The target, a putative bacterial 3-methyladenine DNA glycosylase: MKRIRISELKDTLSAARCLPGKLLVVNSPHGRVSGVITETEAYLSDDPACHAYRGMTERNRDMFLSPGHIYVYRIYGMHLCVNIVTAPPGVGEAVLIRAAMPVRGIDLMRRRRGLADVRLLARGPANLVKAFGIEADASGSKLFDGVISVYDTEKDPPDIAASPRIGVSCGKELEYRFYCKSLKDFVSHYKS

The starting design, a 63-residue minibinder: MKDFLEKVKRLLENAEKELREKQEEYGPDDPDFKILAKDHIASLLEILLEMIEDYESYRKYLQ

Computed backbone of the complex, before any changes:
Amino acid sequence: MKRIRISELKDTLSAARCLPGKLLVVNSPHGRVSGVITETEAYLSDDPACHAYRGMTERNRDMFLSPGHIYVYRIYGMHLCVNIVTAPPGVGEAVLIRAAMPVRGIDLMRRRRGLADVRLLARGPANLVKAFGIEADASGSKLFDGVISVYDTEKDPPDIAASPRIGVSCGKELEYRFYCKSLKDFVSHYKS
Amino acid sequence: MKDFLEKVKRLLENAEKELREKQEEYGPDDPDFKILAKDHIASLLEILLEMIEDYESYRKYLQ
Repeated sequence: MKRIRISELKDTLSAARCLPGKLLVVNSPHGRVSGVITETEAYLSDDPACHAYRGMTERNRDMFLSPGHIYVYRIYGMHLCVNIVTAPPGVGEAVLIRAAMPVRGIDLMRRRRGLADVRLLARGPANLVKAFGIEADASGSKLFDGVISVYDTEKDPPDIAASPRIGVSCGKELEYRFYCKSLKDFVSHYKS
Repeated sequence: MKDFLEKVKRLLENAEKELREKQEEYGPDDPDFKILAKDHIASLLEILLEMIEDYESYRKYLQ
């Protein structure tokens, strides 16, 4: 396995398309877990759905770091979502990691989620963050320097599909969601 | 069941608060707020469906 290159993360749509099939690894004092990223969404700075649309705030400042930085945000008080920053400093674009197929540390993920079914552990953005044990303080760290890393596997996913983003009302015709067709059970909303 | 319903109630209370804060910031007739509100509601529905799926999985396992 090889570390992904930061140069692969310098264009938001290209990053969102290339990340499915890569191995997401979280290695913290609480344990090591890994899974294959199965689903991503791109958020560009000119999009009202993007947190950076109206500029930098204290809450979204990490989204304005250089490509390869981690941006974690909280929604509805308890749910965390993890993003990889993909635009030059000061621009504010990112890729949301929406789902993964568990590979290592599955028993730890089950304990964190309180569920036995491996398909449910990291299917959905908040479920993924809880399963992988990603905490809010991971925000602002850079891939490989903190607890979060992404690796190129030796096995390519054969089919990356694109679709409109889930739950976004503006730009519905824009295909900014990417997912692994071969990993249907580990992709959110695929079975609808 | 009681813990699940309490989590859902808390999620809904927090979601309402976040939407109200954005409405106050943008104004209720701001086109950007209207887009954000629709996206907020869609995200909330996604999370609720995921919570229900988790709950159904717990019930199967415990029976």

The site was built largely from target loops, and the binder met it with two helices. Target Y76 sat between them, surrounded by binder L11, N14, A15, E18, H40, L44 and I47. The second helix also ran past the target's I166–C170 loop and H189, then reached a patch containing L115 and L120. Acidic binder residues paired with target arginines R54, R98, R113 and R123.

All structures and binding outcomes here were computed, and none was measured. A script made each design by applying replacements to the best one so far, the incumbent.

## Design 1: D39N/E46Y

D39N/E46Y was predicted to improve binding over the starting design. In the second helix, D39 had hydrogen-bonded to target S169; N39 bonded to the backbone of both S169 and C170 and rested against V168. An amide can donate hydrogen bonds as well as accept them, which may suit an exposed loop backbone. Y46 gave up glutamate's links to target R98 and H189 and lay against I166 and G167. Neither replacement was tested alone, and both were carried forward.

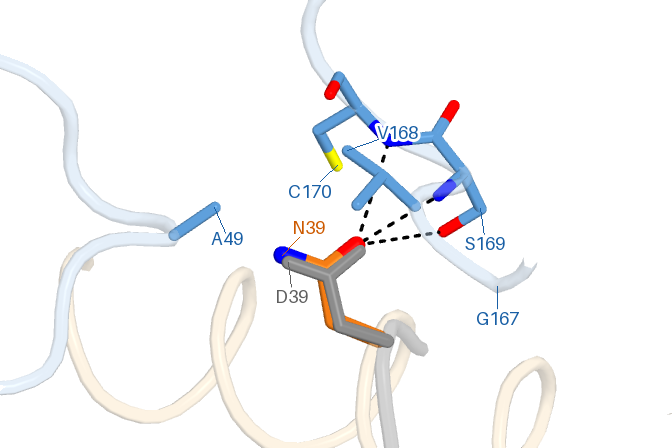
D39N beside target G167–C170, with the old side chain in gray, the new one in orange and target residues in blue. These views use one predicted model apiece and draw its polar contacts as dashes; the discussion ignores those that don't recur across predictions.

## Design 2: E18D

Between E18D and the incumbent, predicted binding favored the incumbent. From the first helix, E18 had leaned on target Y76 and hydrogen-bonded to the backbone of Y76 and G77. D18 made no lasting contact. Aspartate has the same charge but is one carbon shorter, so the likely problem was reach.

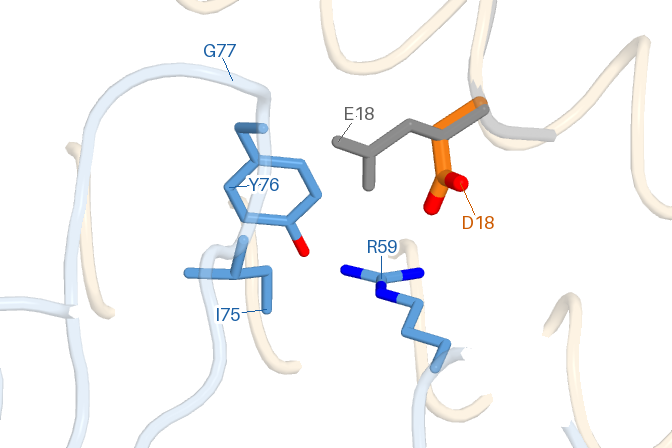
E18D near target I75, Y76 and G77.

## Design 3: Y26W/K38R

With Y26W/K38R, modelled binding suffered. W26, in the first helix, packed against target R54 as tyrosine had, and R38, in the second, took over lysine's contact with target C170. New hydrogen bonds even appeared from binder S43 and Y46 to target G167 and S188, respectively. The contacts did not explain the decline.

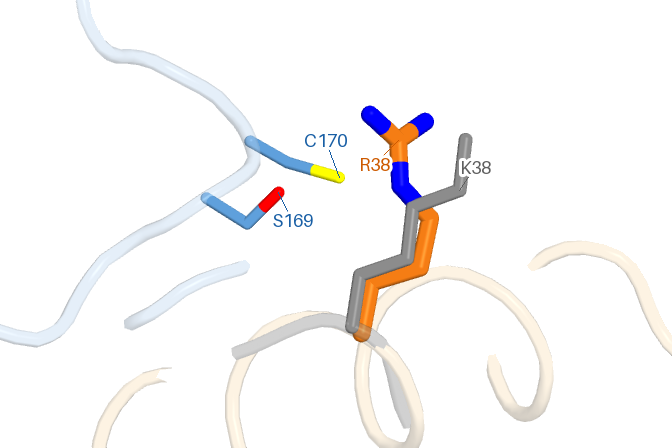
K38R alongside target S169 and C170.

## Design 4: K38S/Y46F/S57A

K38S/Y46F/S57A was predicted to reduce affinity relative to the incumbent. S38 traded lysine's packing on target C170 for hydrogen bonds to S169. F46 kept tyrosine's contacts with target I166 and G167, while position 57 only grazed the L115 patch before and after. Losing the long lysine chain or the tyrosine hydroxyl may have mattered, but their effects could not be separated.

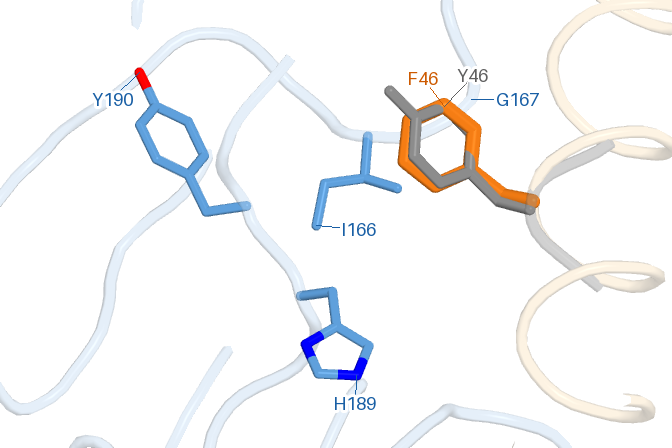
Y46F with target I166, G167, H189 and Y190.

## Design 5: S43N/Y58W

S43N/Y58W was expected to strengthen binding. Midway along the second helix, N43 preserved serine's hydrogen bond to target Y76, packed against G167 and formed a backbone-to-backbone hydrogen bond with it. Binder Y46 also gained a bond to target S188. W58, like the tyrosine before it, only brushed target G114 and L115. N43, bridging two target loops, looked the likelier contributor, though it was never isolated. Both replacements joined the incumbent.

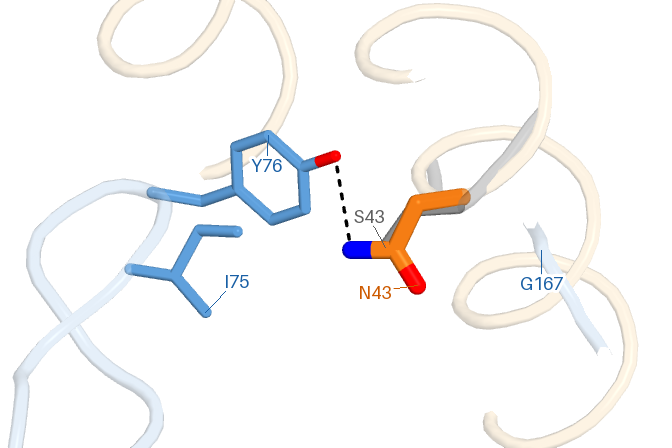
S43N among target I75, Y76 and G167.

## Design 6: L11R/N39L/L44F

For L11R/N39L/L44F, computed binding favored the incumbent by a wide margin, and the model could not place the variant reliably. Binder L11 and L44 had both packed against target Y76, with L11 also touching M78. Arginine brought charge to that hydrophobic cluster and phenylalanine brought bulk, while leucine at 39 lacked an amide for the target's S169–C170 backbone. Any of these could have been responsible.

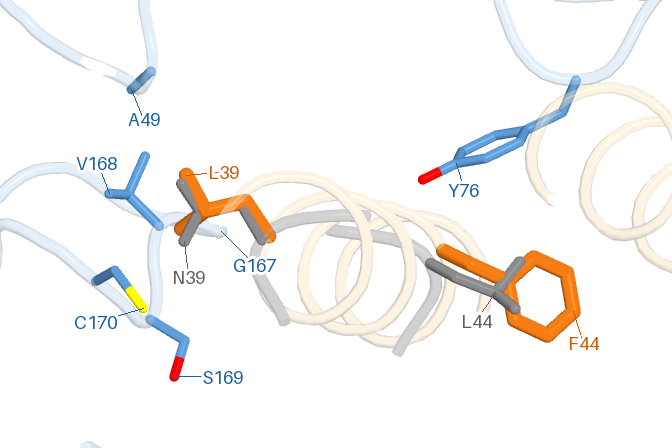
N39L and L44F near target Y76 and G167–C170, with the variant overlaid on the earlier design's pose.

## Design 7: N39L/N43A/D54T

With N39L/N43A/D54T, predicted binding fell sharply, and no dependable binding arrangement emerged. The replacements removed the amides that had faced target Y76 and the G167–C170 loop, along with binder D54's salt bridge to target R113. Stripping polar partners from so much of the second helix plausibly left it poorly anchored.

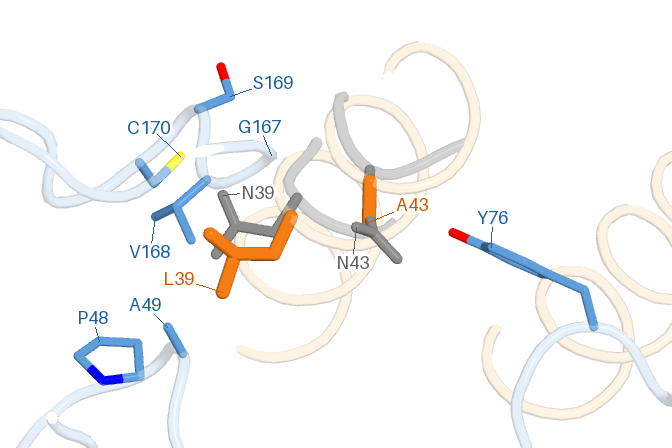
N39L and N43A by target Y76 and G167–C170, superimposed on the earlier design's pose.

## Design 8: E53D

E53D was expected to lower affinity compared with the incumbent. Late in the second helix, E53 had packed against target L120 and formed a salt bridge with R123. D53 held neither contact, and binder Y46 lost its bond to target S188. As at position 18, the shorter acid apparently could not span the gap.

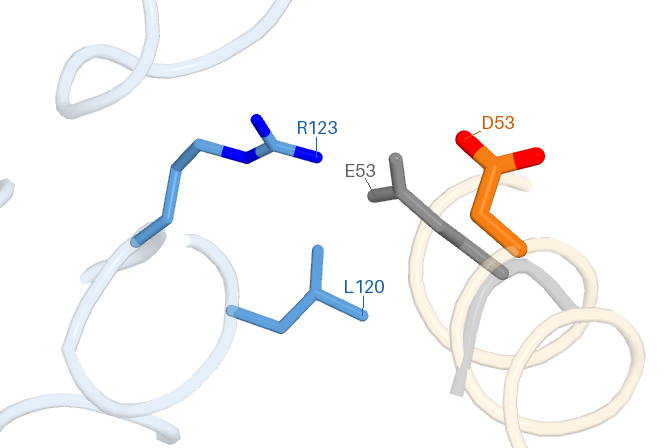
E53D facing target L120 and R123.

## Design 9: L11R/N39D

L11R/N39D was predicted to impair binding severely, and the binder's placement was left uncertain. Aspartate at 39 could not donate hydrogen bonds to the target's S169–C170 backbone as asparagine could, but the starting design had docked with it. Suspicion therefore fell more on L11R, which again put a charge where leucine had packed against target Y76 and M78. That remained an inference, since L11R never appeared alone.

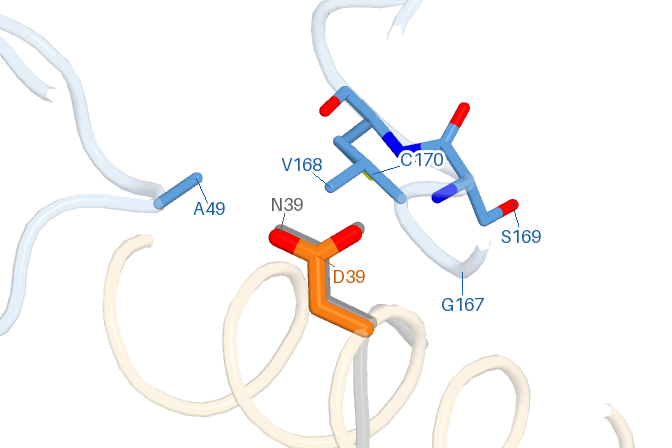
N39D near target G167–C170, shown on the earlier design's pose.

## Design 10: K7F/N43P

Against K7F/N43P, the incumbent held a large advantage in predicted binding, and the variant had no convincing docked structure. Removing binder K7 from the vicinity of target K130 should, if anything, have eased repulsion. Proline at 43 was the more obvious hazard: it lacks a backbone NH, tends to distort helices, and could not reproduce asparagine's side-chain bond to target Y76.

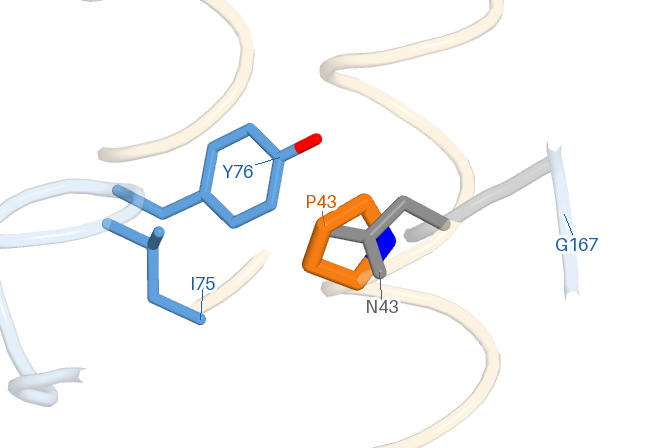
N43P with target I75, Y76 and G167.

## Design 11: E18I/D30W

With E18I/D30W, modelled binding suffered badly, and the complex could not be predicted with confidence. Isoleucine could not supply E18's hydrogen bonds to the backbone of target Y76 and G77. In the loop between the binder's helices, tryptophan eliminated D30's salt bridge with target R54. Hydrophobic bulk seemed a poor substitute for at least one of these acids.

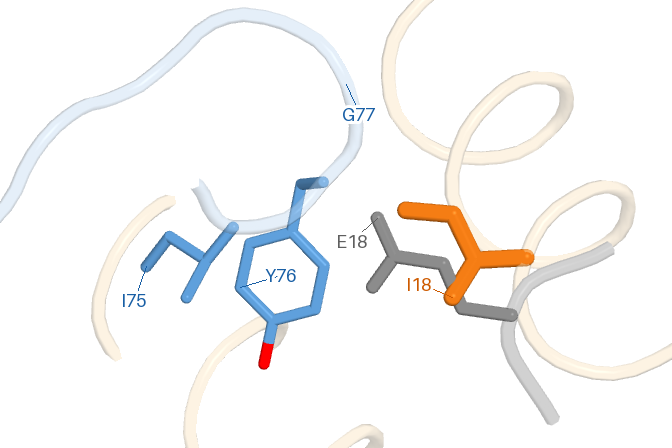
E18I next to target I75, Y76 and G77.

## Design 12: H40V/Y46M

H40V/Y46M was predicted to weaken affinity greatly. V40 still touched target Y76, but the hydrogen bond from that position's backbone was gone. Y46 had contacted target I166, Y190 and S188; M46 touched I166 and H189 and made no hydrogen bond. In the first helix, N14 and E18 also loosened their hold on the target's Y76–G77 loop. Valine, branched and a poor helix former, may have disturbed the fit there, though methionine could have shared the blame.

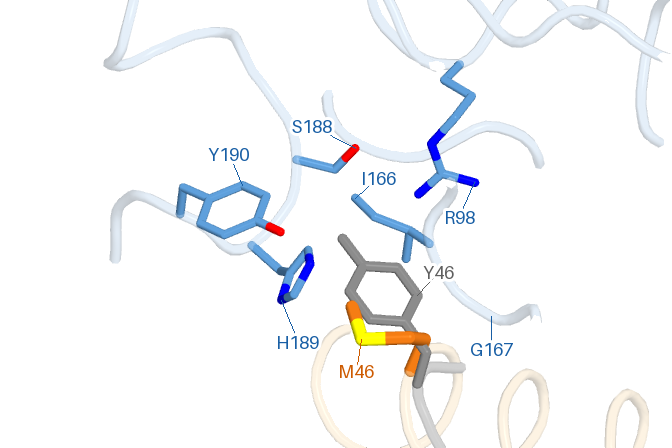
Y46M surrounded by target R98, I166, G167 and S188–Y190.

## Design 13: I47V

I47V was predicted to improve binding. Valine, one carbon smaller than isoleucine, still packed against target Y76, and the differences appeared nearby. Binder Y46 exchanged its bond to target S188 for contact with G167, while binder E50 gained packing and a hydrogen bond with target H189. The smaller side chain may have let the second helix settle more comfortably. V47 was carried forward.

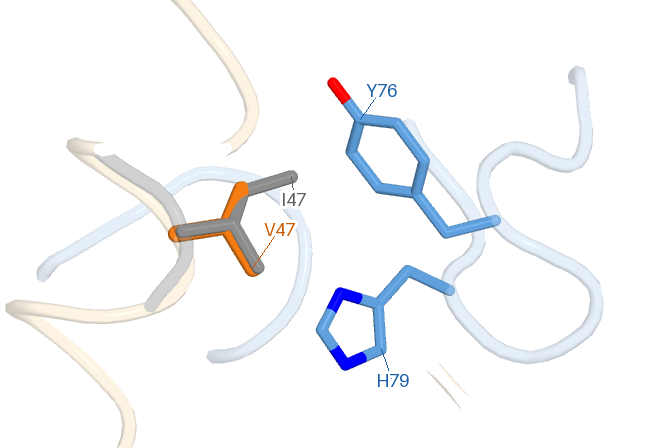
I47V beside target Y76 and H79.

## Design 14: Q23E/A42S/Y61E

Between Q23E/A42S/Y61E and the incumbent, predicted binding favored the variant. Position 23 stayed clear of the target, and S42 sat against target G167 just as alanine had. Near the binder's C-terminus, Y61 had only packed against target A116; E61 touched both L115 and A116 and hydrogen-bonded to the A116 backbone.

Binder M1 also reached target L115 and binder K38 gained a backbone bond to S169, although binder K22 came near the like charge of target R59. E61 offered the most direct explanation, but the gain belonged to the set, and all three replacements were kept.

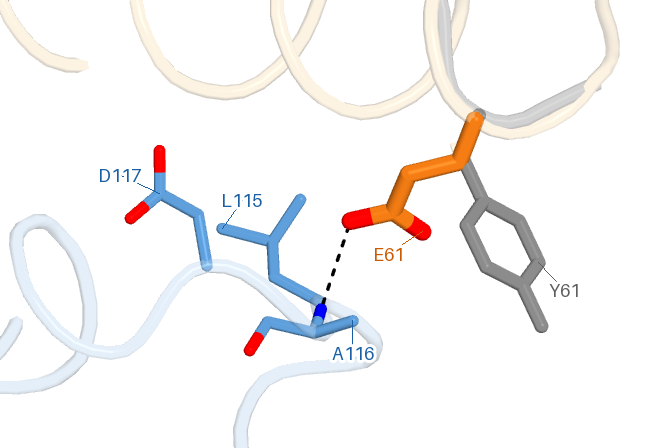
Y61E with target L115, A116 and D117.

## Design 15: N14D/D32E

With N14D/D32E, computed binding was essentially unaffected, and the incumbent stayed. D14 still packed against target Y76 and G77 but lacked asparagine's hydrogen bond to the Y76 backbone, and binder L11 lost touch with target M78. At the start of the second helix, E32 retained aspartate's packing on target Y53 and R54 and its salt bridge to R54. Both replacements were apparently tolerated, unless their effects cancelled.

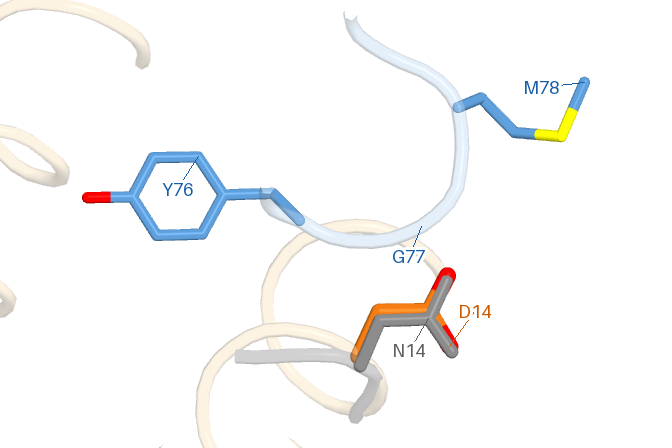
N14D near target Y76, G77 and M78.

## Design 16: D30W/N43L/W58V

D30W/N43L/W58V was expected to reduce affinity drastically, and no trustworthy complex was found. Tryptophan again removed binder D30's salt bridge to target R54. Leucine is about the size of asparagine but could not make N43's side-chain hydrogen bond to target Y76. These losses seemed more consequential than shrinking W58, which had only skimmed the target.

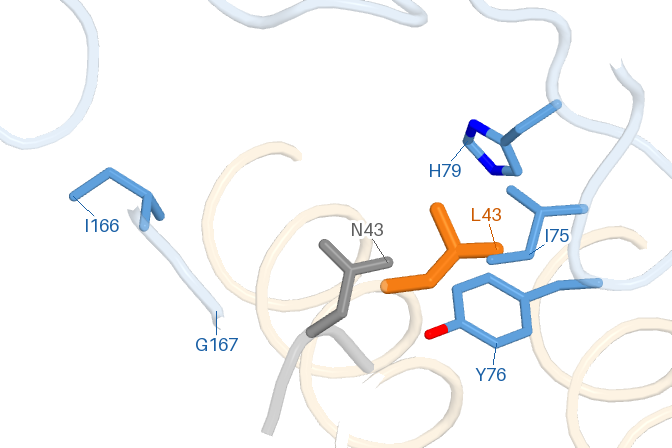
N43L among target Y76, H79, I166 and G167, overlaid on the earlier design's pose.

## Design 17: E18K

E18K was predicted to impair binding heavily; this replacement alone left the model unable to position the binder with confidence. E18 had packed against target I75 and Y76 and bonded to the backbone of Y76 and G77. Lysine has the length but cannot accept hydrogen bonds from backbone NH groups. Together with the aspartate and isoleucine variants, this suggested that the position needed both reach and an acceptor.

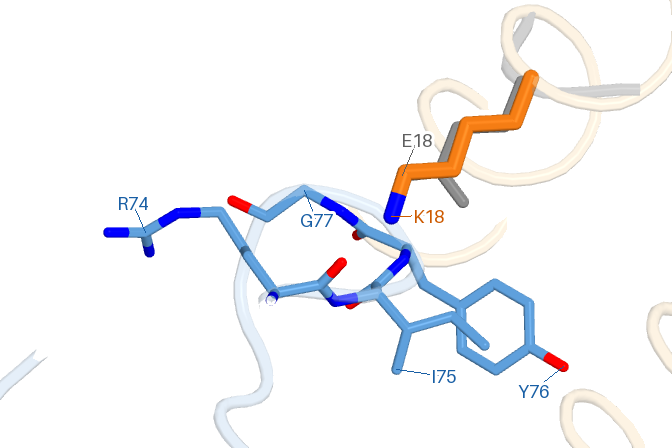
E18K by target R74–G77, superimposed on the earlier design's pose.

## Design 18: M1K/H40M

For M1K/H40M, the advantage in modelled binding went to the incumbent. K1 lost methionine's contact with target L115, and binder L49 no longer touched target H189. M40, unlike the earlier valine, preserved both the packing and the backbone hydrogen bond to target Y76. Lost hydrophobic contact may explain the decline, though a cost from replacing histidine could not be excluded.

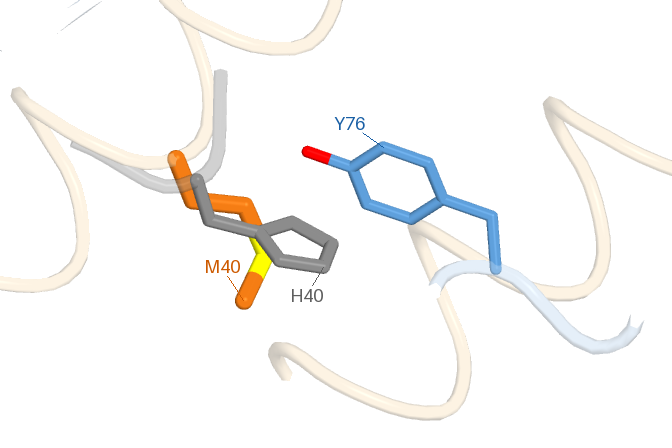
H40M against target Y76.

## What the predictions favored

The best overall was design 14, which carried Q23E/D39N/A42S/S43N/E46Y/I47V/Y58W/Y61E. It had a confidently modelled interface and was predicted to bind far better than the starting design.

Its sequence: MKDFLEKVKRLLENAEKELREKEEEYGPDDPDFKILAKNHISNLLYVLLEMIEDYESWRKELQ

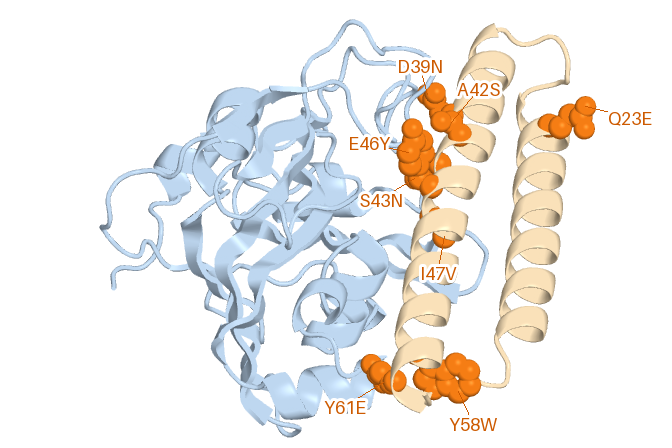
The final complex, with the target in pale blue, the binder in pale orange and side chains that differ from the start as orange spheres.

The predictions favored enclosing target Y76 with binder L11, A15, H40, L44 and a compact V47, while offering polar partners to the target's loop backbones. Binder E18 served the Y76–G77 loop, N39 and N43 served G167–C170, and E61 served A116. Tyrosine at binder 46 covered target I166 and G167. Around this center, the favored design kept acids opposite arginines: binder D30 and D32 for target R54, E50 for R98, E53 for R123 and D54 for R113.

The clearest things to avoid, each tested alone, were shortening binder E18 or E53 and reversing the charge at 18. Evidence from combined replacements also argued against arginine at 11, valine at 40 paired with methionine at 46, tryptophan at 30, and nonpolar residues at 39 or 43. In the models, this target preferred snug packing around Y76 and polar side chains long enough to reach their partners.